Q: The target is a LigB-like protein from Leptospira interrogans, possibly a single domain of it.

Target sequence: MPAALVSISVSPTNSTVAKGLQENFKATGIFTDNSNSDITDQVTWDSSNTDILSISNASDSHGLASTLNQGNVKVTASIGGIQGSTDFKVTQALEHHHHHH

Starting minibinder: SEEEREKIIKKFEELLEKVKKIGDENLALIVEYQIELVKEGNLEKAERLLKILEEQKQYEKDEKYKDVYKEQKEILKEAIEFLKQ

A: All the structures and binding effects here come from computation, not measurement.

Q: The first design changes the binder's Glu32 to Phe, Tyr33 to Lys and Tyr59 to Asp. Glu32 grazes target Met1, its helix 2 neighbour Tyr33 lies against Met1 and Thr32, and loop residue Tyr59 rests on Gly81 and Gln83. Does the predicted grip weaken or strengthen?

A: It weakens, and no reliable bound arrangement emerges. Swapping two aromatic contacts for charged groups may be costly, but no single change can be blamed. The starting design remains the reference.

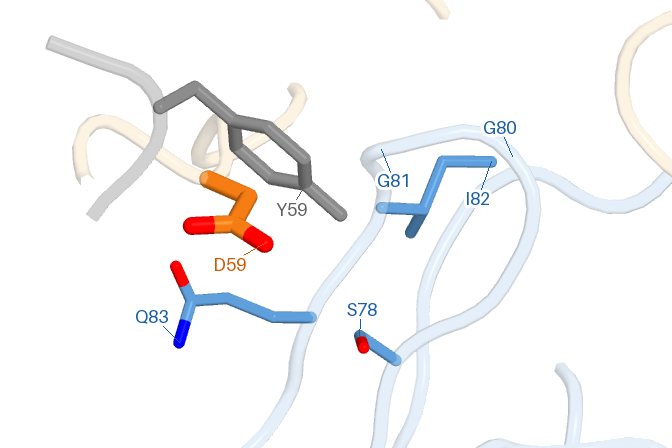
Tyr59 to Asp near target Gly80, Gly81, Ile82 and Gln83, with the old side chain gray, the new one orange and target residues blue. Dashes in these pictures mark polar contacts in a single prediction; the text goes by what most predictions agree on, which may be fewer bonds.

Q: The binder's Gln58, in a loop, only brushes target Gln83. Is Gln58 to Tyr worth pursuing?

A: Yes, it is predicted to bind far better and becomes the reference. The tyrosine touches Gly81 and Gln83 only lightly, while binder Tyr33 gains a hydrogen bond to the backbone of target Thr32. These modest contacts hardly explain so large a gain; the ring may help the binder settle into position.

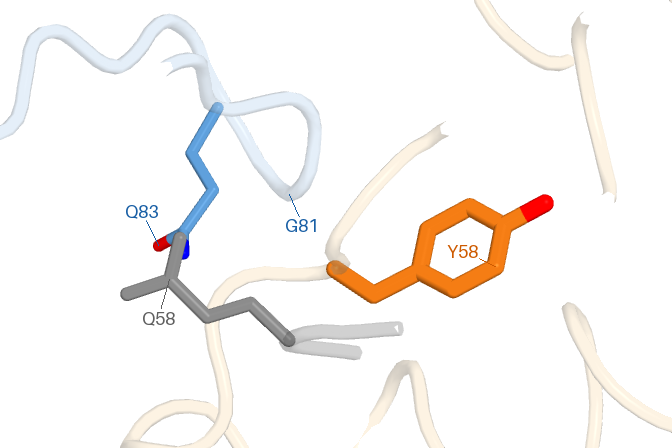
Gln58 to Tyr beside target Gly81 and Gln83, with the old binder overlaid on the new pose.

Q: Binder loop residue Asp24 skims target Gly80 and Gly81. True or false: Asp24 to Gln would favor binding.

A: False; it is predicted to disfavor it. Gln24 hydrogen bonds to the Gly81 backbone and binder Asn26 gains contact with Gly80, but Tyr33 leaves target Met1. The longer side chain may shift the binder, so extra hydrogen bonds need not mean a better fit. Asp24 stays.

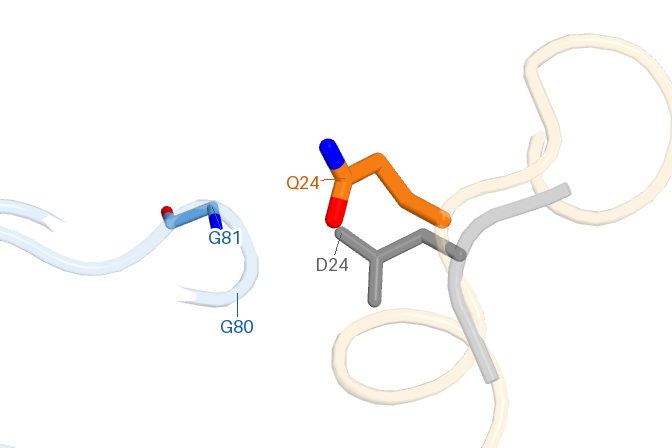
Asp24 to Gln beside target Gly80 and Gly81.

Q: Asn26, on binder helix 2, sits against target Leu5 and hydrogen bonds to its backbone. Does Asn26 to Tyr make a weaker binder?

A: Yes, far weaker in the prediction, with no dependable placement on the target. A compact amide suits an exposed backbone, and a bulky ring probably cannot fit there or make the same bond. Asn26 is kept.

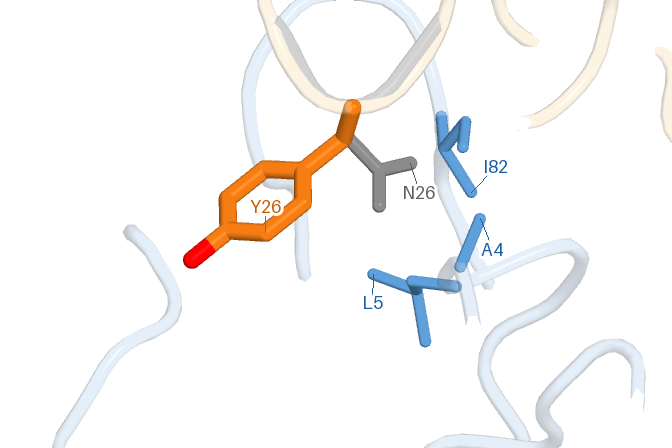
Asn26 to Tyr near target Ala4, Leu5 and Ile82, with the variant overlaid on the earlier design's pose.

Q: Binder loop residue Gln56 contacts target Ser7 and Ile82 and hydrogen bonds to the Gln83 backbone. Does Gln56 to Leu leave affinity intact?

A: No, predicted affinity drops sharply. Leucine just grazes Val6 and Gln83, and binder Tyr33 loses Met1. These target strands offer polar partners that a hydrocarbon side chain cannot satisfy, which may explain the loss. The reference keeps Gln56.

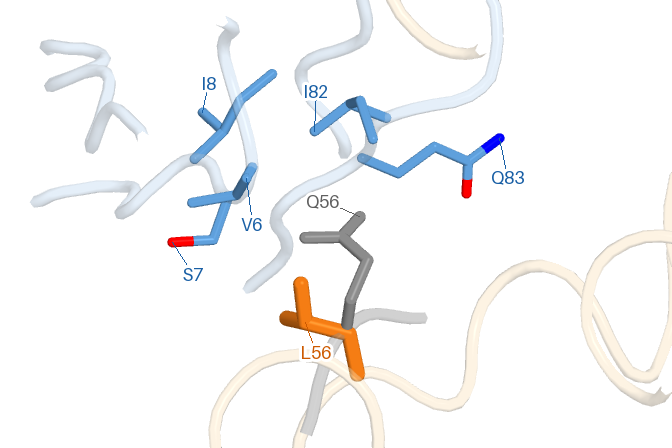
Gln56 to Leu among target Val6, Ser7, Ile8, Ile82 and Gln83.

Q: Gln72, on binder helix 4, has no lasting contact with the target. Which way does Gln72 to Met move the grip?

A: It strengthens the predicted grip, giving a new reference. Met72 also stays off the target, but binder Asp24 and Tyr58 gain hydrogen bonds to the Gly81 backbone, and Gln56 trades its backbone partner Gln83 for Val6. The effect looks indirect, perhaps through better packing within the binder.

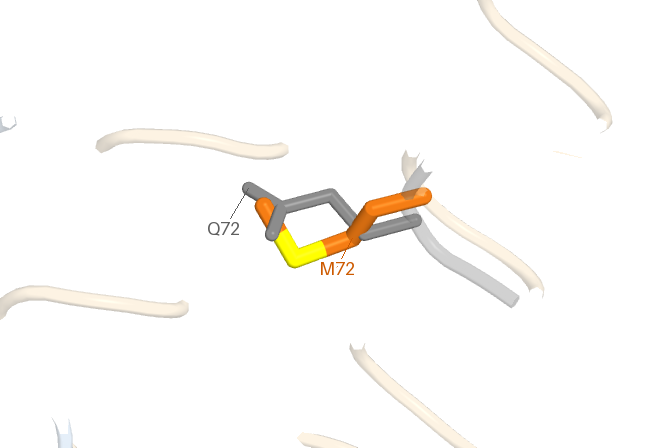
Gln72 to Met, with no target residue near enough to draw.

Q: Next come Tyr59 to Asn, Tyr69 to Phe and Glu71 to Ile. Binder Tyr59 rests on target Gly81 and hydrogen bonds to its backbone; the other two, on helix 4, make no persistent target contact. Is this design worth pursuing?

A: Yes, it is predicted to bind better, and all three changes enter the reference. Asn59 still rests on Gly81, now with a hydrogen bond between the two backbones. Phe69 meets Gly81 and Ile82, binder Ile30 also reaches Ile82, and Ile71 stays clear. Gln56 and Tyr58 lose hydrogen bonds to the target backbone. Nonpolar packing around Ile82 may outweigh that, though this design cannot apportion the credit.

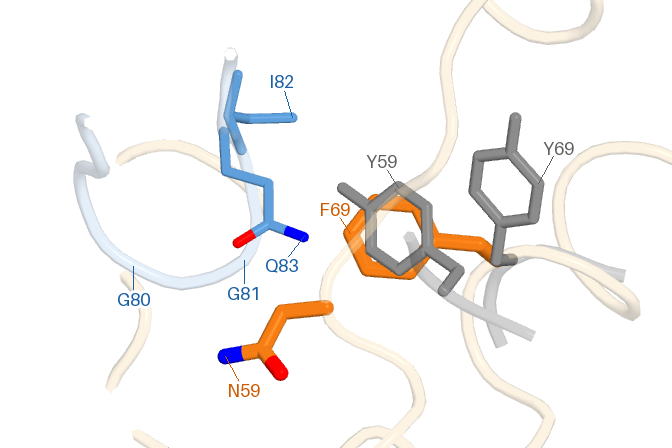
Tyr59 to Asn and Tyr69 to Phe around target Gly80, Gly81, Ile82 and Gln83.

Q: Lys45, on binder helix 3, does not engage the target. True or false: Lys45 to Ser would favor binding.

A: False; predicted binding is about the same. Serine makes no steady contact either, so length and charge seem to matter little here. The reference stands.

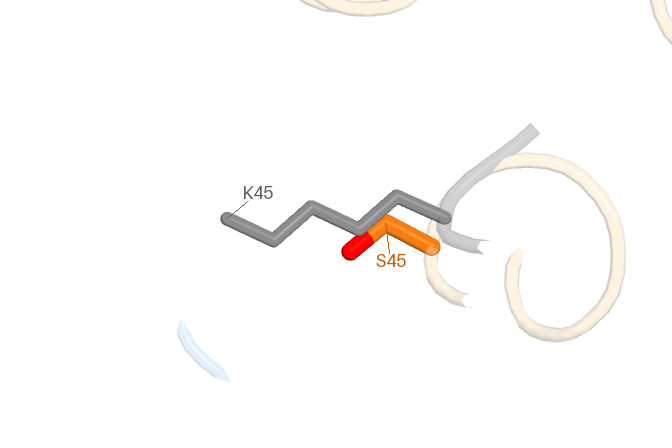
Lys45 to Ser, with no target residue within drawing range.

Q: Arg5, on binder helix 1, also lacks a steady target contact. Does Arg5 to Lys weaken binding?

A: No, computed binding is essentially unchanged. Lysine keeps the positive charge and remains off the interface. Binder Arg48 picks up a hydrogen bond to the backbone of target Thr32, without evident benefit. The change is not carried forward.

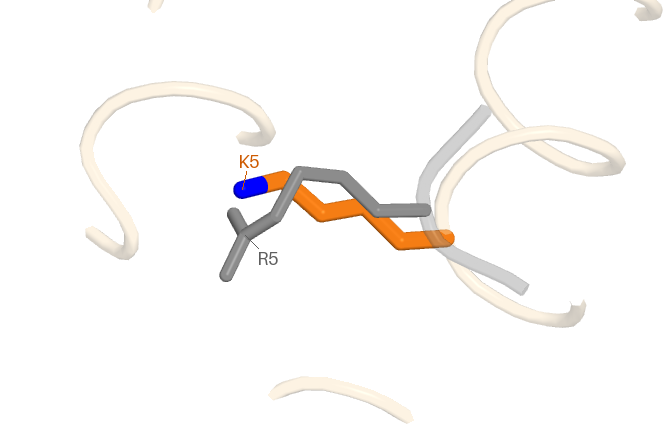
Arg5 to Lys, with no target residue close enough to show.

Q: Now Arg5 to Lys is combined with Gln56 to Asn and Asp67 to Glu. Of these binder residues, only Gln56 engages the target, now through a hydrogen bond to Ser7. Is affinity intact?

A: Yes, predicted affinity holds about level. Asn56 touches Ser7 without that bond, while Lys5 and loop residue Glu67 stay away. Binder Lys61 gains a salt bridge to target Asp46, and Tyr65 loses its hydrogen bond to Gly81. Gains and losses may cancel, and the reference is unchanged.

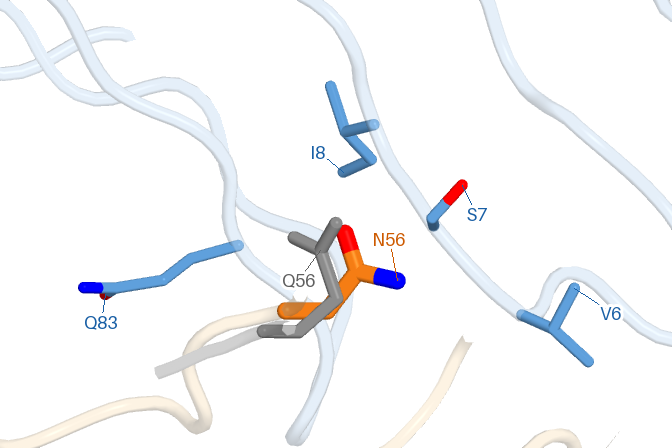
Gln56 to Asn near target Val6, Ser7, Ile8 and Gln83.

Q: Glu36, on binder helix 2, leans on target Met1. Does Glu36 to Trp loosen or tighten the grip?

A: Neither, according to the prediction. Tryptophan leans on Met1 too. A chain's first residue is often mobile, so it may offer a large ring little to hold. Glu36 remains.

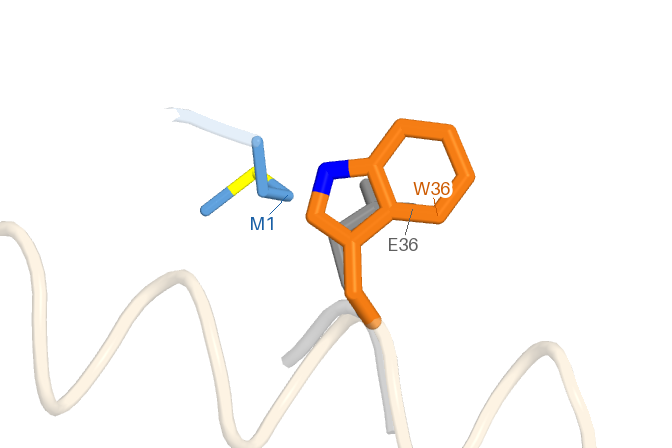
Glu36 to Trp beside target Met1.

Q: Consider Asp24 to Leu, Arg48 to Leu and Tyr65 to Thr. Binder loop residues Asp24 and Tyr65 both hydrogen bond to the target's Gly81 backbone, and Tyr65 covers Gly80 and Gly81. Arg48, on helix 3, contacts and hydrogen bonds to target Asn34. Is this worth pursuing?

A: No, it is predicted to bind far worse and is set aside. Neither leucine holds a contact, and Thr65 touches only Gly81. Binder Ile30 and Tyr58 leave Ile82, and Asn59 loses its backbone bond, although Asn26 gains a hold on Gly80. Removing several polar anchors probably unsettles the interface, but their individual costs are unknown.

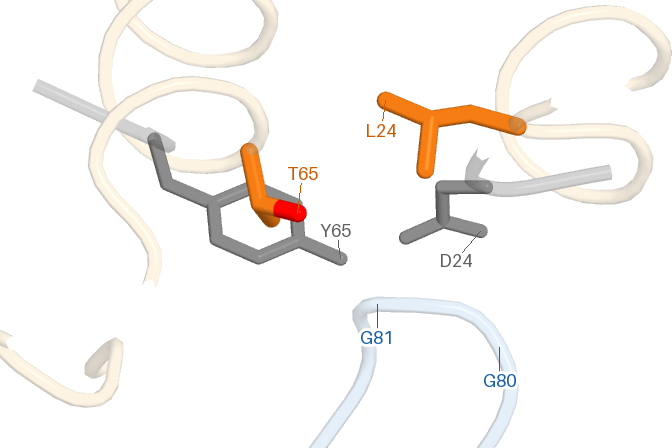
Tyr65 to Thr and Asp24 to Leu near target Gly80 and Gly81.

Q: Binder Phe69 sits against target Gly81 and Ile82. True or false: Phe69 to Tyr, restoring the original residue, would favor binding.

A: False; it is predicted to disfavor binding strongly. The ring touches the same residues, but binder Ile30 and Tyr58 lose Ile82, and Asp24 loses its bond to Gly81. New contacts from Asn26, Tyr33 and Gln56 do not compensate. The added hydroxyl probably disturbs a snug nonpolar cluster. Phe69 stays, and this reversal suggests it contributed to the earlier three-change gain.

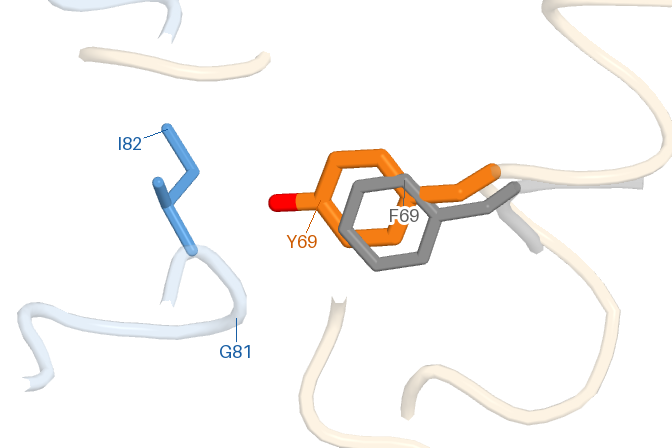
Phe69 to Tyr against target Gly81 and Ile82.

Q: Binder Tyr58 now lies against target Ile82. Does Tyr58 to Leu make a weaker binder?

A: No, predicted binding barely moves. Leucine brushes Gly81, Ile82 and Gln83; binder Phe69 loses Ile82, while Tyr33 gains a hydrogen bond to the target's Thr32 backbone. In this setting, hydrophobic bulk seems sufficient at position 58 without a ring. The reference retains tyrosine.

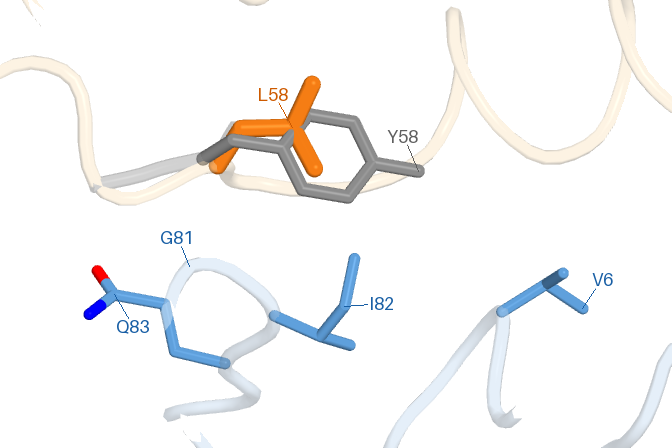
Tyr58 to Leu near target Val6, Gly81, Ile82 and Gln83.

Q: Another design joins Lys45 to Ser, Gln56 to Asn and Asp67 to Glu. Again, only binder Gln56 has a steady partner, hydrogen bonding to target Ser7. Does affinity survive?

A: Yes, it is predicted to stay about the same. None of the new residues holds a contact, but binder Lys57 hydrogen bonds to Ser7 and the Ile8 backbone, and Tyr33 to the Thr32 backbone. Tyr58 loses Ile82, and Tyr65 its bond to Gly81. Lys57 may be covering for its shortened neighbour. These changes are not adopted.

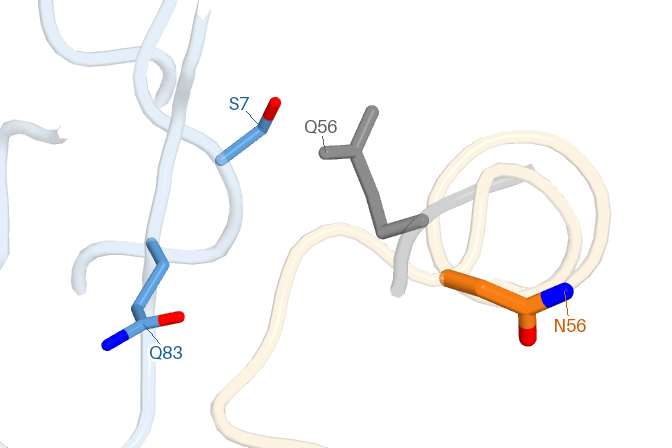
Gln56 to Asn near target Ser7 and Gln83.

Q: Glu32, on binder helix 2, now rests on target Met1. Does Glu32 to Val weaken or strengthen the grip?

A: Neither; the modelled grip is essentially unchanged. Valine rests on Met1 as well, suggesting this contact needs no charge. The reference stands.

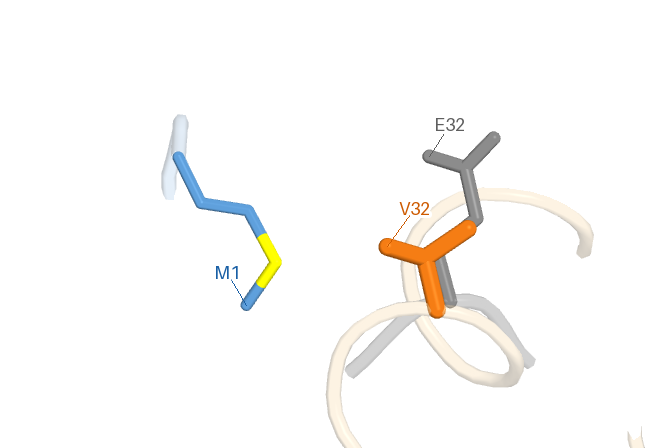
Glu32 to Val beside target Met1.

Q: Which design is best overall?

A: The one carrying Gln58 to Tyr, Tyr59 to Asn, Tyr69 to Phe, Glu71 to Ile and Gln72 to Met. It is predicted to bind far better than the start, with a confidently modelled interface.

Final sequence: SEEEREKIIKKFEELLEKVKKIGDENLALIVEYQIELVKEGNLEKAERLLKILEEQKYNEKDEKYKDVFKIMKEILKEAIEFLKQ

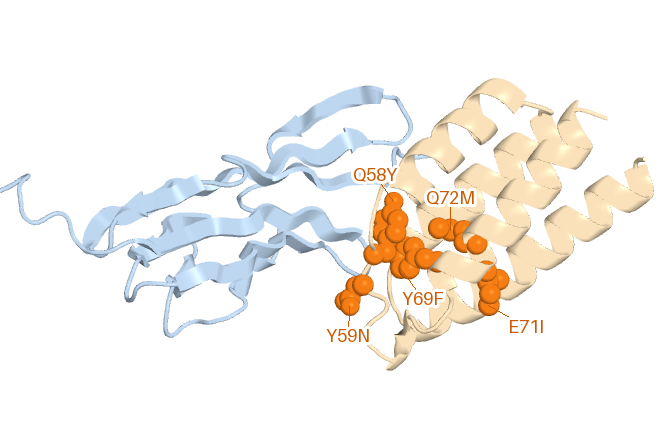
The whole final complex, with the target pale blue, the binder pale orange and side chains that differ from the start as orange spheres.

Q: What does this target want from a binder?

A: The predictions favor nonpolar packing on target Val6 and Ile82, bordered by hydrogen bonds. Binder Ile30, Leu49 and Ile52 cover Val6, while Ile30, Tyr58 and Phe69 gather around Ile82. Position 69 prefers Phe to Tyr, and position 58 accepts Tyr or Leu. Met72 appears to help from outside the interface.

At the polar border, the predictions favor a compact Asn26 against the backbone of target Leu5 and an amide at position 56 near Ser7. Binder Asp24, Asn59 and Tyr65 hydrogen bond to the Gly81 backbone, while Arg48 meets target Asn34 and Tyr33 meets Thr32, though most of these are not tested singly. Positions 32 and 36, against target Met1, tolerate the nonpolar replacements tried alone but gain nothing.

The models argue against a bulky ring at 26, leucine at 56, lengthening Asp24 to Gln, a hydroxyl on the ring at 69, and removing several polar anchors at once.